# Designing a minibinder for DNA protection during starvation protein

The target is DNA protection during starvation protein from Roseobacteraceae: MKSNSVKEDTLAAVLGKVFRLYVQSHCYHWNVEGPNFRNMHAMFETQYQTLNGFIDAIAERLRVLGIKAPASLDELLALSNATQVSTAQTTDEMLTNHCADFQRFIDVLRNAIQVLDDVRDDGTVGILSDILKWCEKEHWMMSATMK

The starting binder, of 68 residues, is: QSYRPEYDEQERALRRLLRRLRRRGDPGDAEIIEAAEEILDLLNEDTASAYDNADFIQARLIRLRRER

In silico complex, binder last:
């Protein structure tokens, strides 16, 4: 019972954060402009497509554990615990903020993996580790783009 | 070092919630009060790890309120 609530709370927190990045990737895909437009437009699209798969993987893992997945917009917003995505950002601000938010999510994933490893949820650790690897690669790609 | 202004509204909302629950005095709210207090302590620490931990407690708070 205690370890199941730990799994539930940990995965719900991750779900909210990945959902926030999913929304932000859409916003930036739609609104990016400038000389690097084609690359950034494609990058944000690939990102929200991949994040959509991760949302599904996390939600279905909750169901495998016998837990209902948070699915209302109100719950997902509260779980993300983040400011609204701004449409007023410049392209440089978009990339800077997105990269920083990926680093924050990387840190969340590392903490979540530690928690789930402590309760021996190897299946969830595996899922989150795959997400973490992808996020680290995307963070590097964005950092290099900002150079 | 890691001031995060997005948590300012969360802090205000939690203080309002605590005021309401403490005034009501329902023993069934004890875990919710404890979670809210824990989040506020973590936000006051104002470190990157404290903010990450607060996110996990926020998820617990949402679950506890849903179960009520």
């Amino acid at each position: 019972m205690k370890s199941n609530s730990v799994k539930e709370d940990t995965l719900a927190a991750v779900l909210g954060k990945v959902f926030r990045l999913y929304v932000q990737s859409h916003c930036y895909h739609w609104n990016v402009e400038g000389p690097n437009f084609r690359n950034m437009h494609a990058m944000f699209e690939t990102q929200y497509q991949t994040l959509n798969g991760f949302i599904d993987a996390i939600a279905e893992r909750l169901r495998v554990l016998g837990i209902k997945a948070p699915a209302s917009l109100d719950e997902l917003l509260a779980l993300s615990n983040a400011t609204q995505v701004s449409t007023a950002q410049t392209t440089d601000e978009m990339l800077t903020n997105h990269c920083a938010d990926f680093q924050r999510f990387i840190d969340v994933l590392r903490n979540a993996i530690q928690v789930l490893d402590d309760v021996r949820d190897d299946g969830t650790v595996g899922i989150l580790s795959d997400i973490l690897k992808w996020c680290e690669k995307e963070h590097w790609m964005m950092s290099a783009t900002m150079k | 070092q890691s001031y995060r202004p997005e948590y300012d509204e969360q802090e205000r909302a939690l203080r309002r919630l605590l005021r309401r629950l403490r005034r009501r005095g329902d023993p069934g709210d004890a875990e919710i009060i404890e979670a809210a207090e824990e989040i506020l302590d973590l936000l006051n620490e104002d470190t990157a790890s404290a903010y990450d931990n607060a996110d996990f407690i926020q998820a617990r708070l949402i679950r506890l309120r849903r179960e009520r």

Every structure and outcome here is a computed view of the interface, and none is a laboratory measurement.

## The first and third helices

The starting binder has no reliable placement, so its Q10 has no clear partner. Does the Q10M design hold the target as well?

Yes, about as well, by prediction. M10 rests against target N81, but the starting sequence remains the template, the design on which replacements are made.

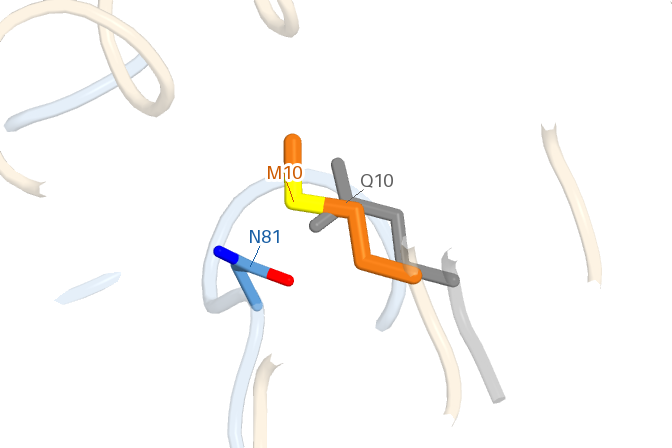
Q10M beside target N81, with the old side chain gray, the new one orange and the target blue. Each close-up shows one of several predicted models, with close polar atoms joined by dashes; the text follows the consensus of the predictions, so the two can differ.

Binder D52, in the third helix, also lacks a clear partner. Would binding be better or worse after D52S?

Far better, as modelled, and this becomes the template. S52 lies against target N111. Target D107 is nearby, so removing a negative charge probably relieves repulsion.

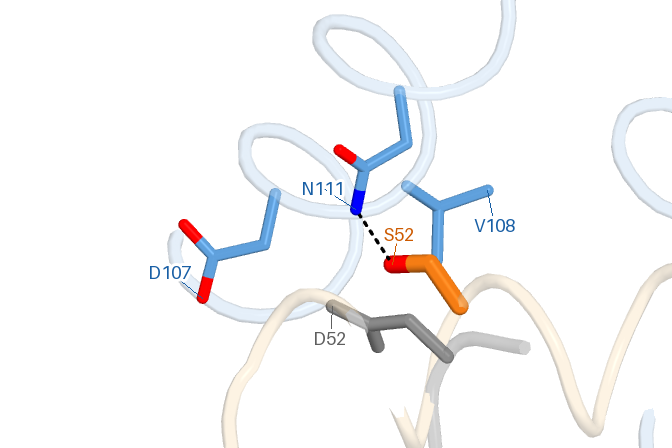
D52S with target D107, V108 and N111.

Binder S52 meets target N111 and Q58 grazes target A78, while A35 and N44 have no lasting partners. Is binding impaired by A35V/N44S/S52D/Q58M?

Yes, predicted binding is severely impaired, and the binder loses its defined position. The returning aspartate is the likeliest cause, though the other replacements may contribute.

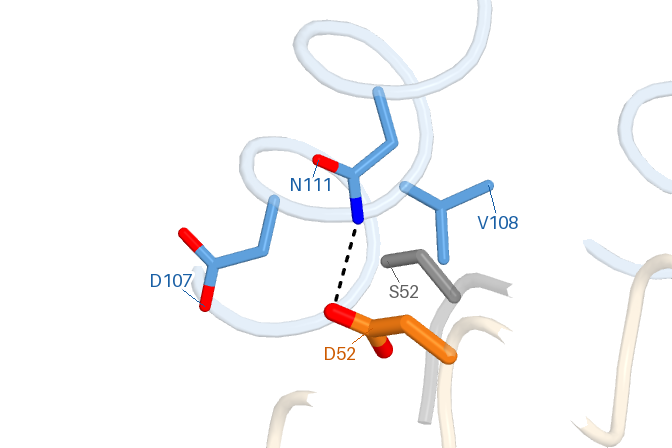
S52D with target D107, V108 and N111.

Would N44S/S52D/D55A/I57V strengthen the grip? Of these binder residues, only S52 and D55 steadily engage the target, D55 through a salt bridge to its K17.

No, the modelled grip is far weaker, with no dependable placement. Restoring D52 and removing the bridge could both hurt.

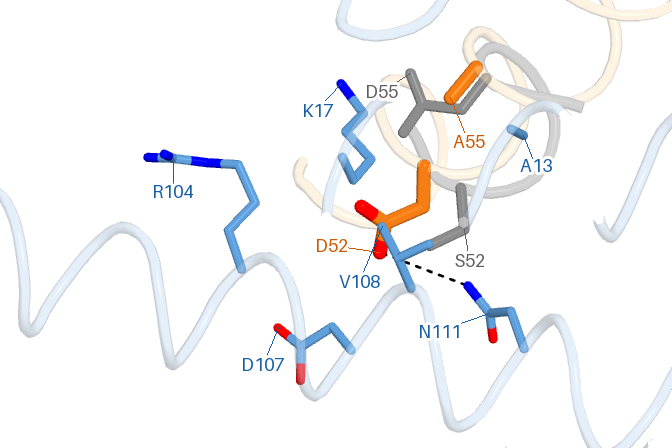
S52D/D55A with target A13, K17, R104, D107, V108 and N111.

Binder Q10 hydrogen-bonds to target N81, and Q58 brushes target A78. Is it true that Q10M/Q58F binds more poorly than the template?

No, it is predicted to bind more strongly and becomes the template. M10 rests on N81, and F58 still only brushes A78. Elsewhere, binder E6 gains a backbone hydrogen bond with N81, and binder R63 a salt bridge to target E8. The binder may sit more snugly, but neither replacement can take sole credit.

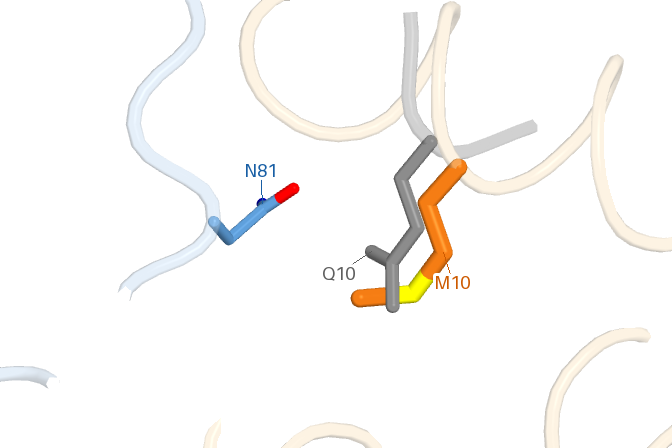
Q10M beside target N81.

Binder Y7 lies along target R104 and hydrogen-bonds to it, while A59 nestles against target D9 and A13. Does Y7E/A59Y hold on as well as before?

No, its computed hold is far poorer, and no clear arrangement emerges. Losing the ring at position 7 may remove support, while tyrosine may be too large for position 59.

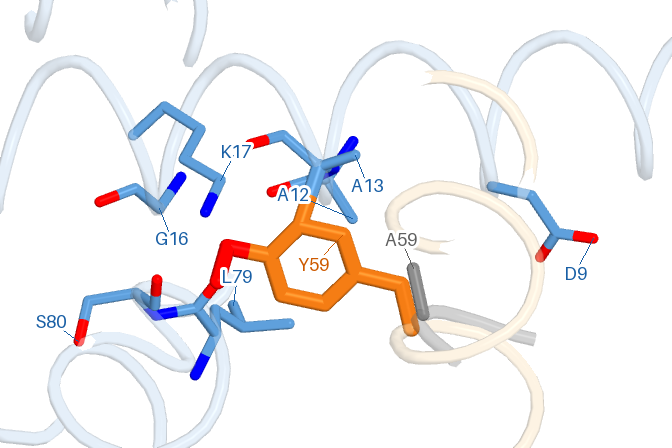
A59Y with target D9, A12, A13, G16, K17, L79 and S80.

Binder S52 now hydrogen-bonds to target N111, and D55 pairs with target K17. Would S52D/D55A bind better or worse?

Much worse, in the prediction, with no settled position. Every design containing D52 fares poorly, so the cost of D55A itself remains unknown.

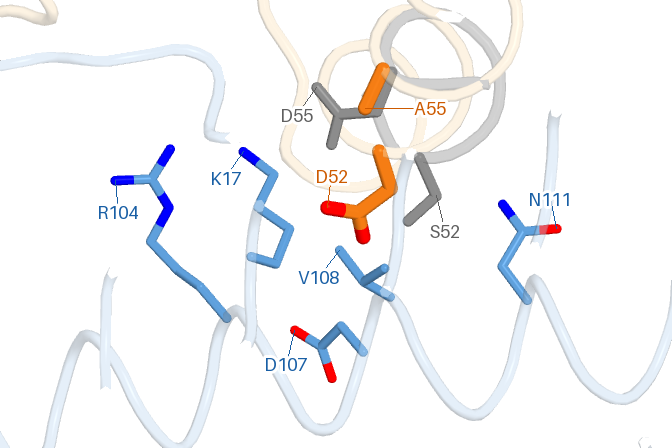
S52D/D55A with target K17, R104, D107, V108 and N111.

## Around the target's E8 and D9

Binder M10 touches target N81, and R63 forms salt bridges with target E8 and D9. Is binding impaired by M10H/R63N?

Yes, a large loss is predicted. H10 hydrogen-bonds to N81 and N63 to E8, but the R63 bridges disappear, as do binder R66's bridge to E8 and binder E6's backbone bond with N81. New contacts from binder S52, D55 and F58 apparently cannot compensate.

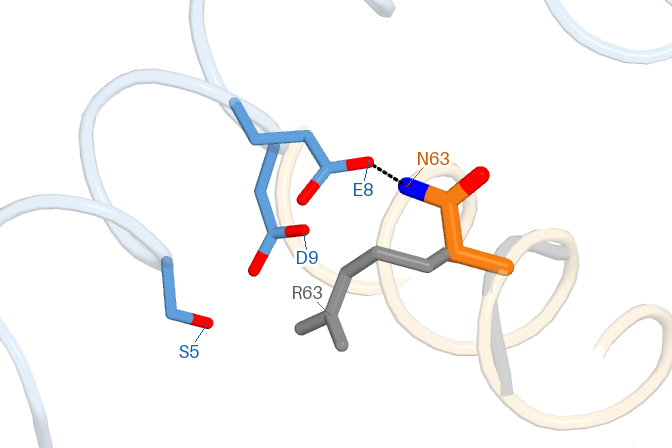
R63N with target S5, E8 and D9.

Would S49L/R63V strengthen the grip, given that binder S49 skims target N111 and R63 pairs with target E8 and D9?

No, the expected grip is much weaker. L49 leans on N111, V63 on E8, and binder S52 on target V108. Valine cannot balance the acidic patch, which probably outweighs the added contact.

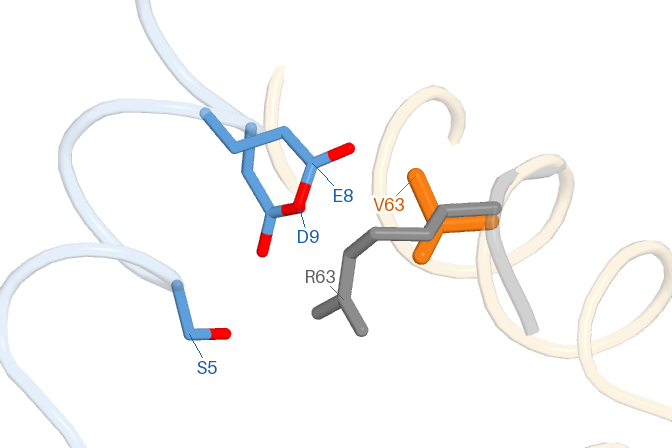
R63V with target S5, E8 and D9.

Binder E9 touches target T83, and R66 bridges target E8 and E75. Does E9Q/R66K bind more poorly than the template?

No, predicted binding is comparable, and the template stays. Q9 grazes target A82, while K66 keeps only the E75 bridge. A positive charge may be enough at position 66.

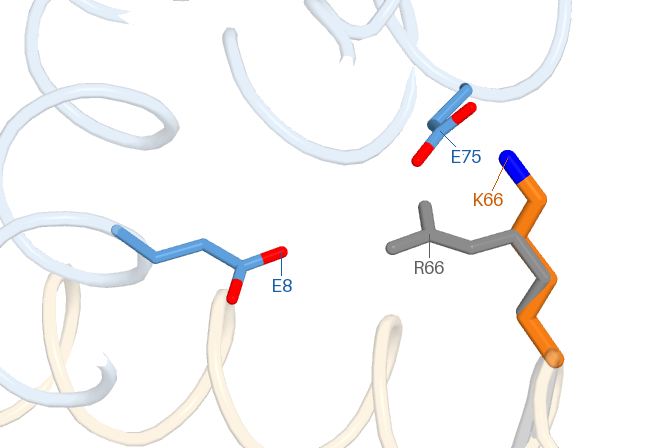
R66K with target E8 and E75.

Binder E6 makes backbone hydrogen bonds with target N81 and T83, sits near target D101, and joins binder Y7 in holding target R104. Binder R60 touches target D9, and R63 bridges target E8 and D9. Does E6K/Y7N/R60M/R63V hold on as well?

No, the modelled hold is far weaker, and the placement becomes uncertain. Disrupting charge pairs on two helices is a plausible cause, though no replacement is isolated.

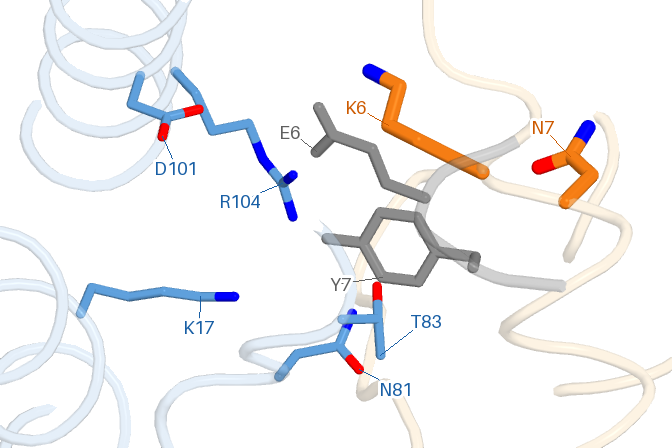
E6K/Y7N laid onto the template's pose, with target K17, N81, T83, D101 and R104.

## Around the target's D107 and N111

Binder A48 rests on target D107, while A50, N53 and I57 have no consistent target partners. Would A48P/A50S/N53Q/I57T bind better or worse?

Better, by prediction, and all four replacements enter the template. P48 only skims D107, and binder S49 gains a hydrogen bond to target N111. Proline may steady the start of the third helix, but the contacts do not reveal which replacement helps.

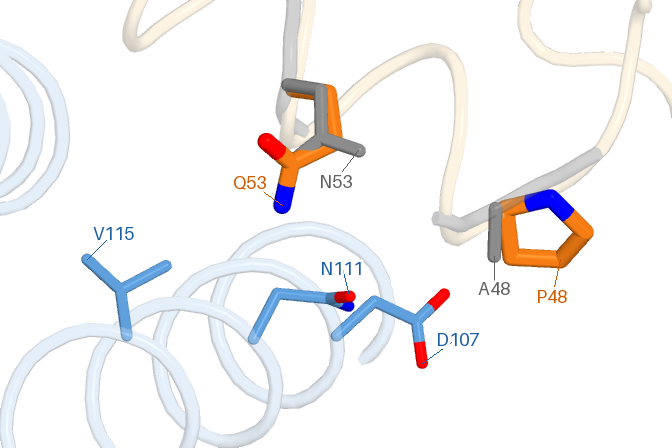
A48P/N53Q with target D107, N111 and V115.

Binder Y3 lies against target R104 and D107, hydrogen-bonding to the latter, and F56 spans target T10, A13, N111, A112 and V115. Is binding impaired by Y3F/F56N?

Yes, computed binding falls sharply. F3 has no steady partner, N56 reaches only T10, and binder E6 and S49 lose hydrogen bonds. A small polar side chain probably fills this largely nonpolar site poorly, and the missing Y3 hydroxyl may add to the loss.

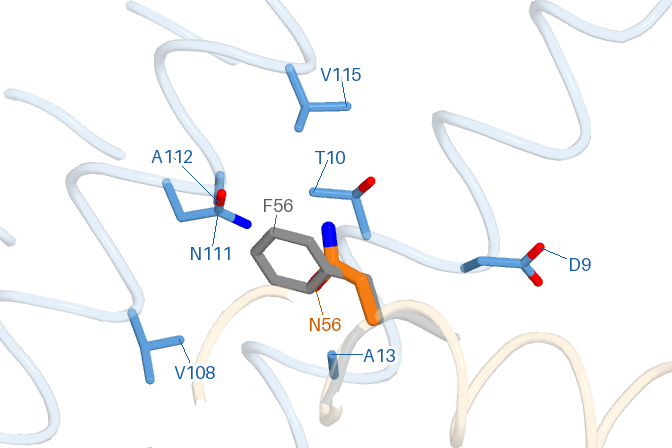
F56N with target D9, T10, A13, V108, N111, A112 and V115.

## Charged side chains across the interface

Binder R60 lies against target D9. Would R60H strengthen the grip?

No, it weakens the predicted grip. H60 hydrogen-bonds to D9, and binder S52 to target N111. However, binder E6 loses a bridge to target R20, and binder Y7 and D55 lose polar links to target R104, suggesting a shift across the interface.

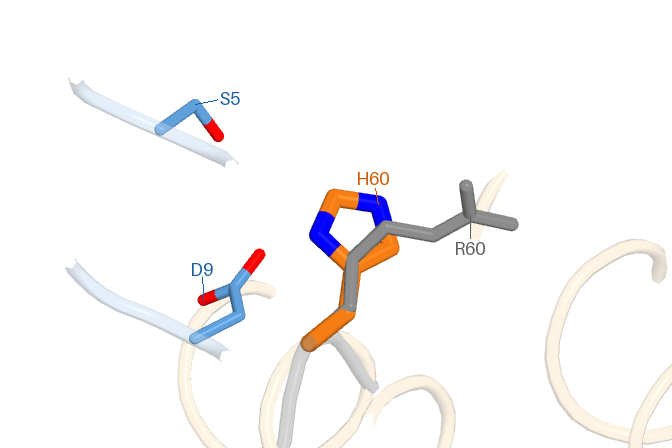
R60H with target S5 and D9.

Binder R63 now rests on target E8 and bridges target D9. Is it true that R63N alone binds more poorly than the template?

Yes, far more poorly, as modelled, although N63 hydrogen-bonds to D9 and binder S52 to target N111. Together with the earlier asparagine and valine designs, this suggests that the patch needs a long, positive side chain.

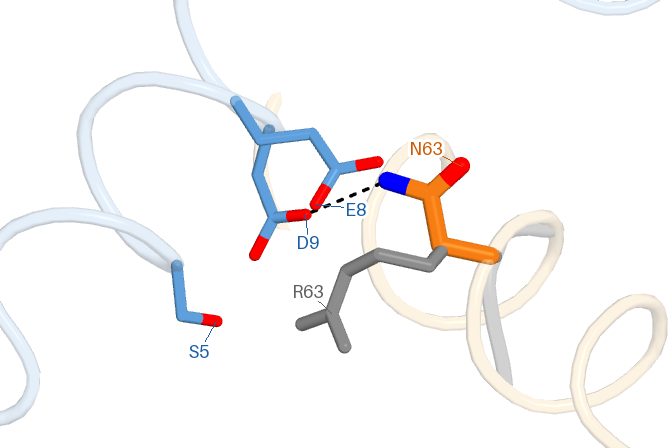
R63N with target S5, E8 and D9.

Binder E6 engages target R20 and N81, S49 hydrogen-bonds to target N111, D55 bridges target K17 and R104, and Q53 has no steady partner. Does E6D/S49D/Q53R/D55S hold on as well?

No, it is expected to hold less well. D6 bridges R104 instead, D49 keeps the N111 bond, R53 grazes N111, and S55 hydrogen-bonds to N81. Losing the D55 bridges and binder Y7's bond to R104 may explain the decline.

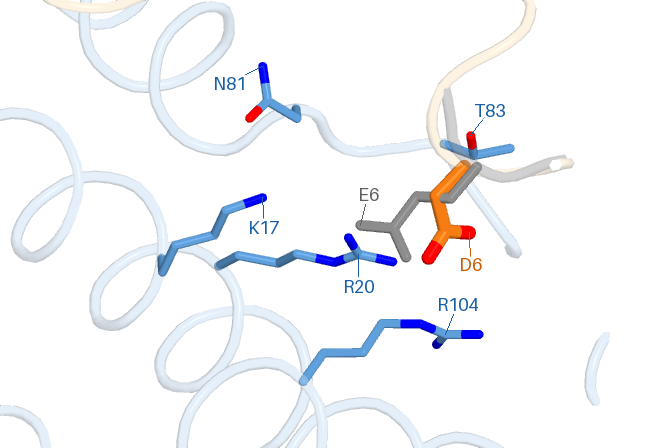
E6D with target K17, R20, N81, T83 and R104.

## The whole interface

The best design carries Q10M/A48P/A50S/D52S/N53Q/I57T/Q58F and is predicted to bind far better than the start: QSYRPEYDEMERALRRLLRRLRRRGDPGDAEIIEAAEEILDLLNEDTPSSYSQADFTFARLIRLRRER

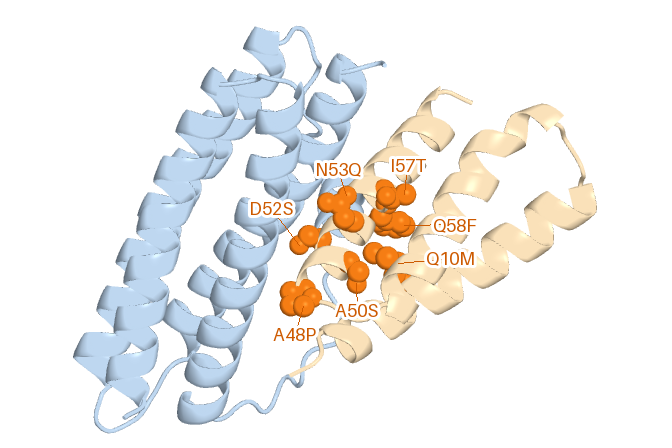
The final complex, with the target pale blue, the binder pale orange and side chains that differ from the start as orange spheres.

The predictions favor a binder whose third helix carries most of the interface. The clearest preferences are a small, neutral serine at 52 beside target N111, arginine at 63 against target E8 and D9, and arginine over histidine at 60. Combined replacements suggest keeping a nonpolar ring at 56, a small residue at 59, an acid at 55 for target K17 and R104, and a positive charge at 66. Binder F58 and I62 add nonpolar contact around target A78.

On the first helix, the favored designs keep tyrosines at 3 and 7 against target R104, with glutamate at 6 and methionine at 10 beside target N81. The predictions argue against aspartate at 52, against trading the salt bridge at 63 for a neutral contact and, less certainly, against bulk at 59 or a small polar residue at 56.